Nanobody mutations against the toxin HigB-2

The target is the bacterial toxin HigB-2: MTREFIGLPEFLNRWYKAGLNDNDLCELELYLCKYPEKGVLIKGTDGLRKIRWKRESKGKSGGMRVLYVDFLYFEKIYLISVYTKSDKANISNREKKDIKKLIELLKNELERKRIK

The starting nanobody, numbered sequentially along its chain, is: QVQLVESGGGLVQTGGSLRLSCAASGRTSNIEGIGWFRQAPGKEREFVSSIYFGDDETFYANSVKGRFTISRDNAKNTVYLQMNSLKAEDTAVYYCAAIELLGITGGILRMKAYWGQGTQVTVSS

This is the structural model for those sequences.
Amino acid sequence: MTREFIGLPEFLNRWYKAGLNDNDLCELELYLCKYPEKGVLIKGTDGLRKIRWKRESKGKSGGMRVLYVDFLYFEKIYLISVYTKSDKANISNREKKDIKKLIELLKNELERKRIK
Amino acid sequence: QVQLVESGGGLVQTGGSLRLSCAASGRTSNIEGIGWFRQAPGKEREFVSSIYFGDDETFYANSVKGRFTISRDNAKNTVYLQMNSLKAEDTAVYYCAAIELLGITGGILRMKAYWGQGTQVTVSS
Repeated sequence: MTREFIGLPEFLNRWYKAGLNDNDLCELELYLCKYPEKGVLIKGTDGLRKIRWKRESKGKSGGMRVLYVDFLYFEKIYLISVYTKSDKANISNREKKDIKKLIELLKNELERKRIK
Repeated sequence: QVQLVESGGGLVQTGGSLRLSCAASGRTSNIEGIGWFRQAPGKEREFVSSIYFGDDETFYANSVKGRFTISRDNAKNTVYLQMNSLKAEDTAVYYCAAIELLGITGGILRMKAYWGQGTQVTVSS
């Protein structure tokens, strides 16, 4: 089974600002390719998942929360955002609403390309 | 397109050693890293080890630290997993997986994961 990973600008900006590098990203993507359903579904977003992730070798506290959506039919995972526990405990209802709209736009774009 | 072929699996006694190979072919110039996973019957597939090509940084699951060593041969696009002091609980199908960088366009990063078909490792007493 394979997946294509699409890192959106917000995810990438937050990832590198948090001091994570390309090796860390590769580790995350290998994990998600194997366990795409491991993240908890977030109500009200039509498919957003949240997973607590730590790089296996680091063992340090303050792990990351990764927000992603897995479009299984299209074999694509979109990396939406990432944050630490100290940044926020949960995403807000406003954020859920905005992410739901984004997921709908992504789904529509994927369907449009498949048809055309 | 990247193809991954595992080899080196087999039957070995407890305490023995095996060396697995993961050979990458096709569009290999943008592979960012290769990892090993394993799946025992009735269990979920689990992470074993990985190596990242930018700096050869390596990682190991706690269950294999000190016994397994991951390495690579840049010239042949091959990654090896040296497995020493094998135990019965190491019995599994071992899979390699790779991440390819597809590109960056408009601030959007695209990468793709690939899996091999797996190689059986059986450890018996």

All structures and binding effects described here are computed, not measured in a laboratory.

The first trial changes the binder's leucine 102 to tyrosine, arginine 110 to glutamine and tyrosine 114 to phenylalanine. Computed binding is far weaker, with no reliable placement on the target. Originally, Leu102 rests against target Glu4 and Arg110 forms a salt bridge with it, while Tyr114 only grazes target Thr2. Glutamine gives up that charge pairing, but the three mutations cannot be judged separately.

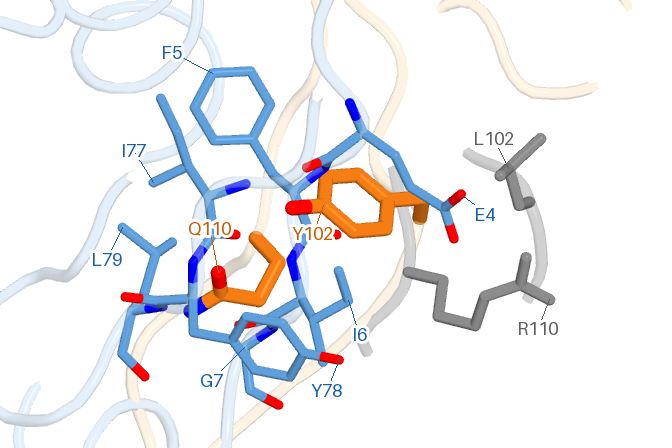
Gln110 and Tyr102, overlaid on the earlier pose near target Glu4 and Ile6, with old side chains gray, new ones orange and target residues blue. Dashes in these pictures mark polar contacts in a single prediction; a bond that most other predictions lack is treated as absent in the text.

Judged against the running best, still the starting design, a variant taking isoleucine 99 to leucine and glycine 107 to aspartate has a far looser predicted hold. Ile99 in CDR3 lies against target Cys26 and Leu30, and Gly107 skims the target from Gly7 to Leu12. Altered branching or the added charge might interfere, but no dependable pose emerges to show which.

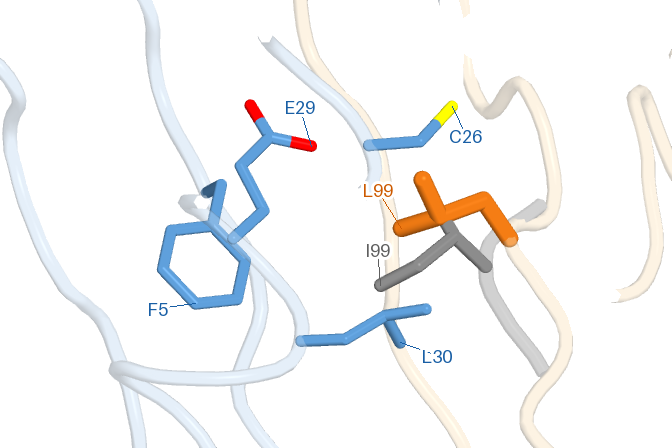
Isoleucine 99 to leucine, beside target Cys26 and Leu30.

Predicted binding under tyrosine 52 to threonine is severely impaired. This CDR2 ring covers Asn23 and Cys26 on a target helix. The short, branched threonine may be unable to reach them, although the variant's placement is too uncertain to tell.

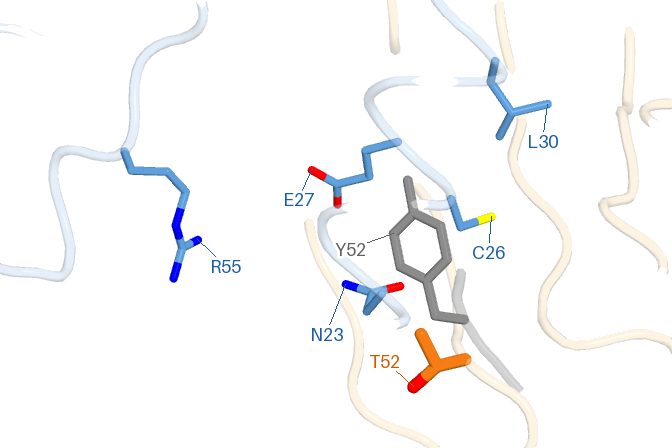
Tyrosine 52 to threonine, near target Asn23 and Cys26.

Consider tyrosine 52 to glutamine, glutamate 57 to aspartate and lysine 112 to tyrosine. Together they badly hurt predicted binding and leave no credible pose. Besides removing the ring at 52, they shorten binder Glu57, which hydrogen bonds to target Asn23, and put a bulky ring beside the target's Thr2 to Glu4. Any of these could be responsible.

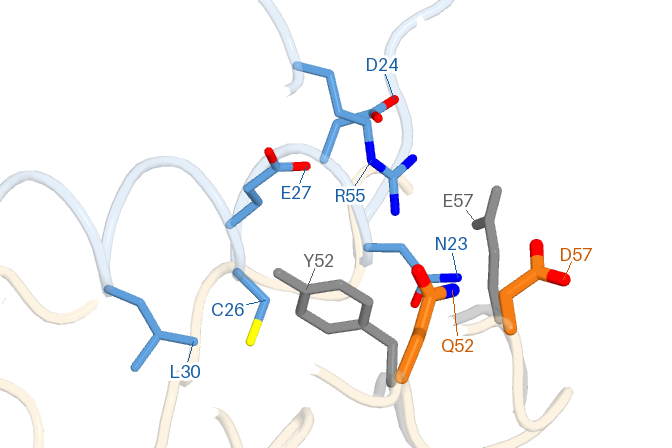
Gln52 and Asp57, overlaid on the earlier pose near target Asn23 and Cys26.

For phenylalanine 59 to tyrosine with isoleucine 108 to leucine, computed binding is about the same. Tyr59 keeps target Ser57, leaves Arg55 and gains a hydrogen bond to Asn23. Leu108 trades target Pro9 for Ile6 and Leu8, while binder Trp115 loses target Met1. The exchanges appear to balance, and neither mutation is kept.

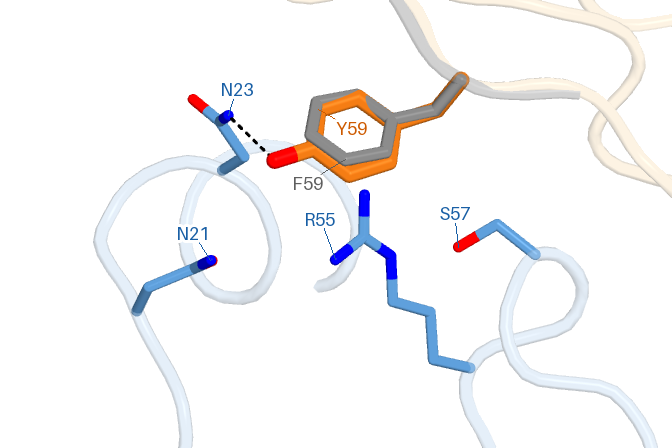
Phenylalanine 59 to tyrosine near target Asn23 and Ser57, with the old binder overlaid on the new pose.

Against the running best, the variant with leucine 109 to arginine and methionine 111 to serine has a firmer predicted hold. Both positions keep their backbone hydrogen bonds to a target strand, 109 with Gly7 and 111 with Phe5. Met111 previously lay against target Leu25 and Glu29. Now Arg109 covers Leu25 as well as Leu12 and forms a salt bridge with Glu29, to which Ser111 hydrogen bonds. Giving this carboxylate polar partners plausibly explains the gain, and the small serine may make room for arginine. Both mutations are carried forward.

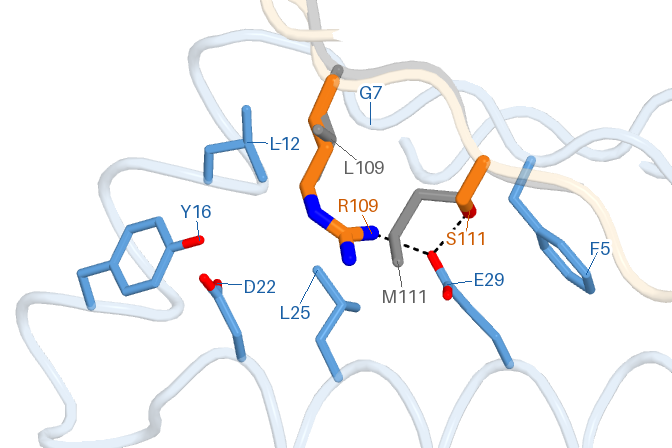
Leucine 109 to arginine and methionine 111 to serine, with target Leu12, Leu25 and Glu29.

Predicted binding under leucine 102 to methionine is essentially preserved. Leucine rests on target Glu4, whereas methionine hardly reaches it, suggesting that this contact contributes little. Leu102 stays.

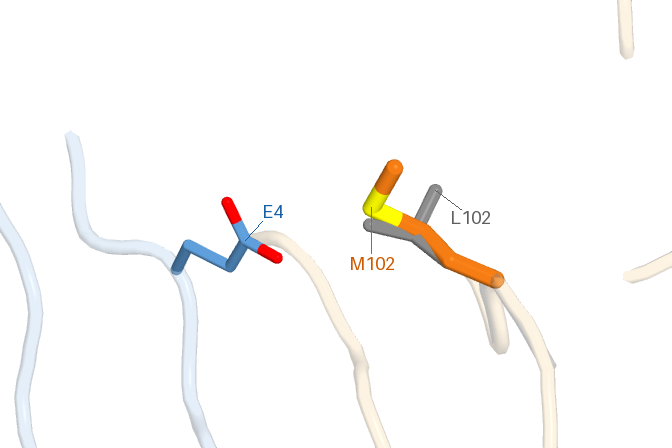
Leucine 102 to methionine, beside target Glu4.

Take arginine 109 to aspartate. It greatly hurts predicted binding, and the complex has no trustworthy pose. Aspartate lacks the long aliphatic stem that lies along target Leu12 and Leu25, and it would face Glu29 with a like charge. Repulsion and lost packing are both likely causes.

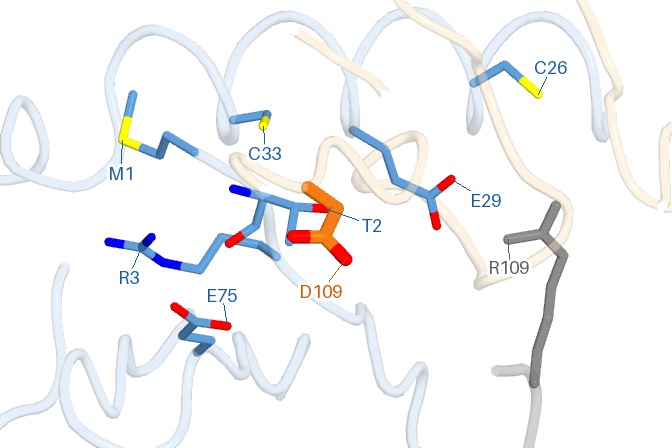
Arginine 109 to aspartate, overlaid on the earlier pose, with target Cys26 and Glu29.

Computed binding for threonine 105 to leucine with arginine 109 to leucine is weaker. Position 105 makes no lasting contact in either form. Leu109 keeps the backbone bond to target Gly7 and the contact with Leu12, but loses Leu25 and the Glu29 salt bridge. The loss therefore probably comes from 109, where a hydrophobic side chain does only part of arginine's job.

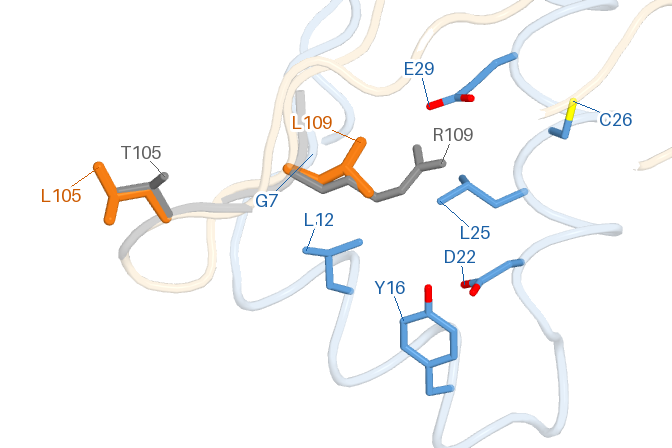
Arginine 109 to leucine and threonine 105 to leucine, with target Leu12, Leu25 and Glu29.

Compared with the running best, a variant taking leucine 102 to histidine, arginine 109 to leucine and serine 111 to isoleucine has a far looser predicted hold. Target Glu29 is deprived of both its salt bridge and the serine hydroxyl, and the residue beside target Glu4 changes too. Isoleucine might also crowd the paired backbones, but without a reliable pose this is conjecture.

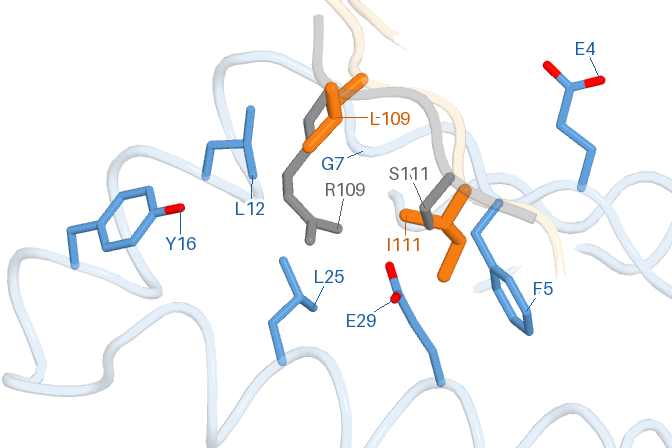
Arginine 109 to leucine and serine 111 to isoleucine, overlaid on the earlier pose near target Phe5 and Glu29.

Binding under isoleucine 108 to methionine is predicted to be largely preserved. Methionine keeps target Pro9 and also reaches Ile6 and Leu8. As with leucine earlier, touching more of this hydrophobic patch brings no clear benefit, so Ile108 remains.

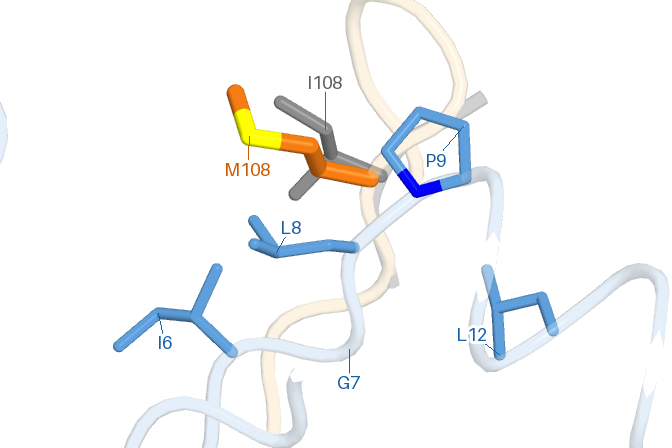
Isoleucine 108 to methionine, with target Ile6, Leu8 and Pro9.

Now consider glycine 107 to aspartate with arginine 109 to glycine. The pair hurts predicted binding. Asp107 settles against target Pro9, while Gly109 retains only the backbone bond to Gly7, giving up Leu12, Leu25 and Glu29. The missing arginine is the likelier cause. Since a pose survives with Asp107, suspicion for the second trial shifts toward Leu99, though the backgrounds differ.

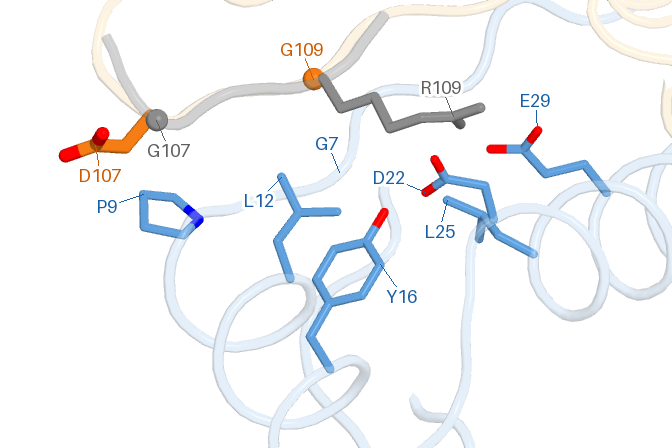
Arginine 109 to glycine and glycine 107 to aspartate, with target Pro9, Leu12 and Glu29.

Computed for serine 111 to tyrosine, lysine 112 to tyrosine and alanine 113 to leucine, binding is far weaker, with no convincing placement. In the running best, the backbones of Ser111 and Ala113 pair with target Phe5 and Arg3, and the alanine methyl sits against Cys33. Three bulky replacements probably overfill this close-fitting stretch, and the serine's bond to target Glu29 is forfeited too.

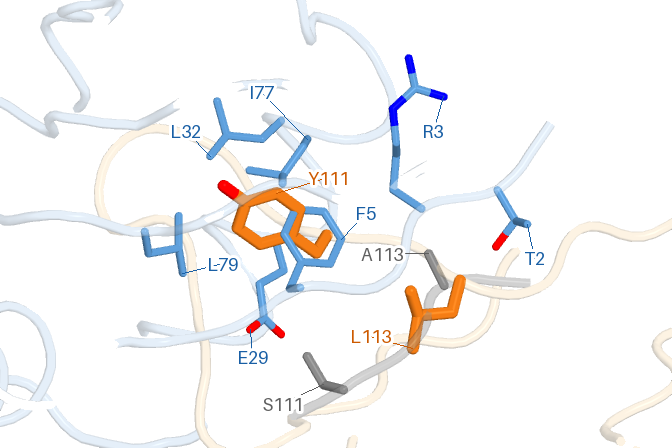
Serine 111 to tyrosine and alanine 113 to leucine, overlaid on the earlier pose near target Arg3, Phe5 and Glu29.

Judged against the running best, the arginine 110 to tyrosine variant has a firmer predicted hold. Arginine pairs with target Glu4 but also sits near the positive Lys76. Tyrosine gives up the salt bridge, removes the like-charge pairing and lays its ring on target Ile6. Hydrophobic contact seems worth more here than a charge with mixed neighbours. Tyr110 is carried forward.

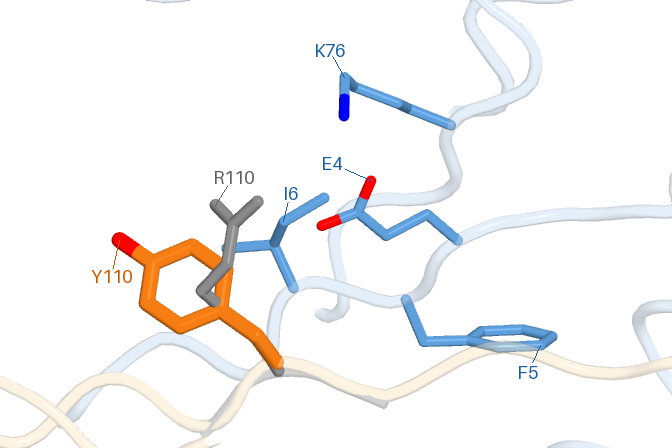
Arginine 110 to tyrosine, with target Glu4, Ile6 and Lys76.

Predicted binding under tyrosine 52 to asparagine with phenylalanine 59 to methionine is impaired. Asn52 loses target Cys26 but hydrogen bonds to Asn23, as does binder Asp55. Met59 touches target Glu27 and Glu56 in addition to Ser57. These new contacts do not explain the decline, which may reflect removing two aromatic rings at once.

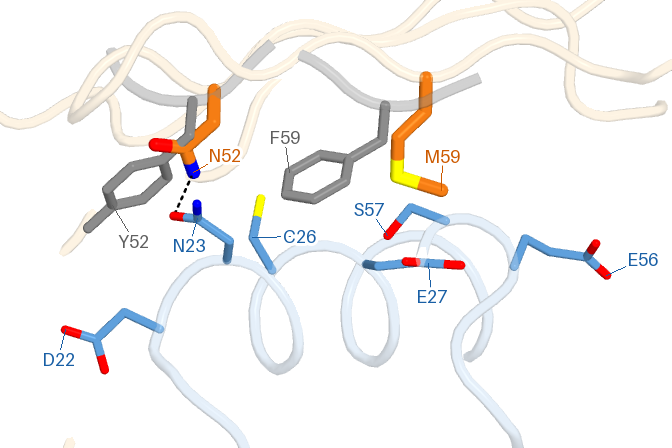
Phenylalanine 59 to methionine and tyrosine 52 to asparagine, with target Asn23, Cys26 and Ser57.

Take isoleucine 99 to leucine, glycine 107 to methionine and lysine 112 to glutamine. They badly hurt predicted binding, leaving the pose unresolved. In the running best, Ile99 meets target Cys26, Glu29 and Leu30, Gly107 lies near Pro9, and Lys112 rests on Thr2 and Glu4. Leu99 again accompanies a large loss, though it is not tested alone.

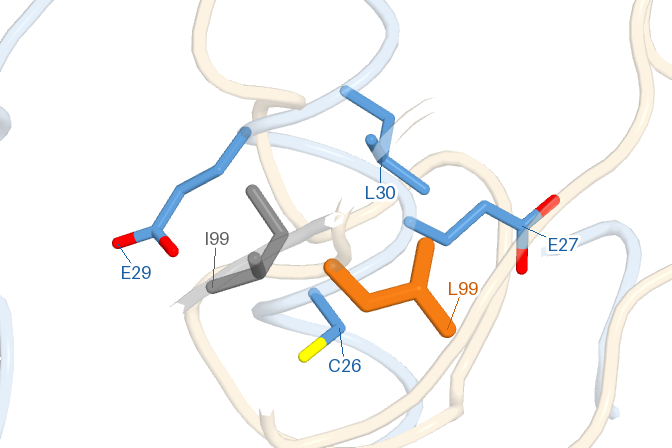
Isoleucine 99 to leucine, overlaid on the earlier pose near target Cys26, Glu29 and Leu30.

For isoleucine 34 to valine, tyrosine 52 to glutamine and glycine 54 to lysine, computed binding is tighter. Positions 34 and 54 make no persistent target contact before or after, and Gln52 keeps target Asn23 but loses Cys26. Binder Glu44 gains target Tyr35, while binder Glu57 loses its bond to Asn23 and Trp115 leaves Cys33. The contacts do not account for the gain, though they show that position 52 can do without a ring. All three mutations are carried forward.

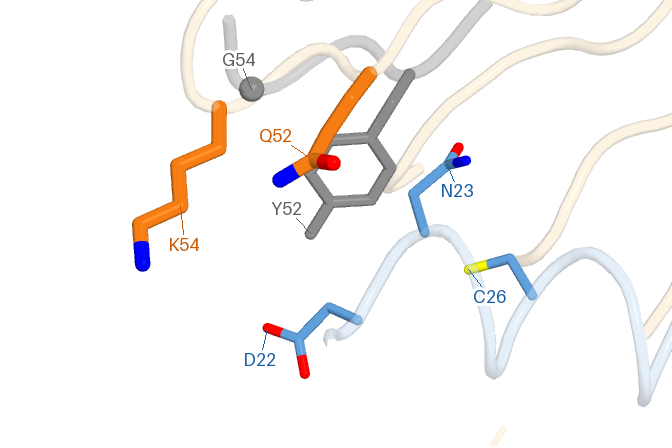
Tyrosine 52 to glutamine and glycine 54 to lysine, near target Asp22, Asn23 and Cys26.

Against the running best, the isoleucine 99 to proline variant has a far looser predicted hold and no dependable pose. Proline removes the branched side chain that meets target Cys26 and Leu30, and its constrained backbone may distort the base of CDR3. Together with the leucine variants, this suggests a site particular about shape.

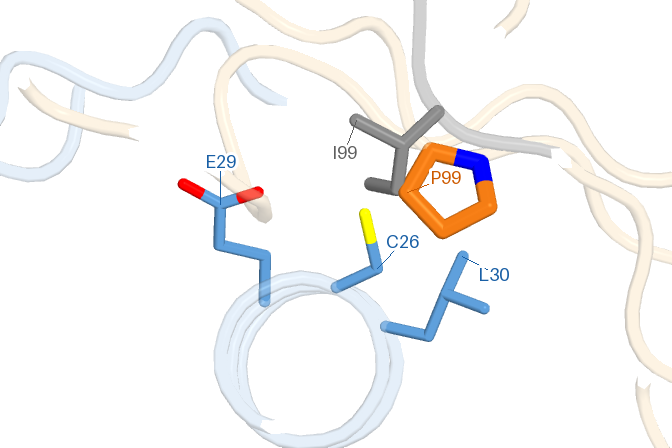
Isoleucine 99 to proline, overlaid on the earlier pose near target Cys26 and Leu30.

The best design overall carries Val34, Gln52, Lys54, Arg109, Tyr110 and Ser111. It is predicted to bind far better than the start, with a confidently modelled interface: QVQLVESGGGLVQTGGSLRLSCAASGRTSNIEGVGWFRQAPGKEREFVSSIQFKDDETFYANSVKGRFTISRDNAKNTVYLQMNSLKAEDTAVYYCAAIELLGITGGIRYSKAYWGQGTQVTVSS

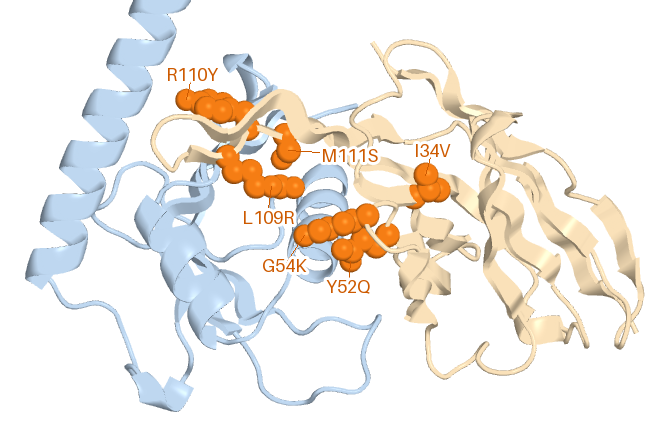
The final complex, with the target pale blue, the binder pale orange and side chains that differ from the start as orange spheres.

The predictions favor a CDR3 that pairs with the target's N-terminal strand through the backbones of residues 109, 111 and 113. Position 109 does best with a long, positive side chain spanning target Leu12 and Leu25 and reaching Glu29, alongside a small hydroxyl-bearing residue at 111. Position 110 favors an aromatic ring on target Ile6. Ile99 is best retained against target Cys26 and Leu30, and Ala113 against Cys33. The untested framework residues Phe37, Glu44, Arg45 and Trp115 complete the interface around target Leu30, Lys34, Tyr35 and Lys38.

Binder positions 102 and 108 tolerate methionine without predicted gain. Position 52, beside target Asn23, depends on context, since glutamine appears in both a gain and a large loss. The predictions argue against threonine at 52, proline and probably leucine at 99, an acidic or short side chain at 109, and combined bulky replacements across 111 to 113.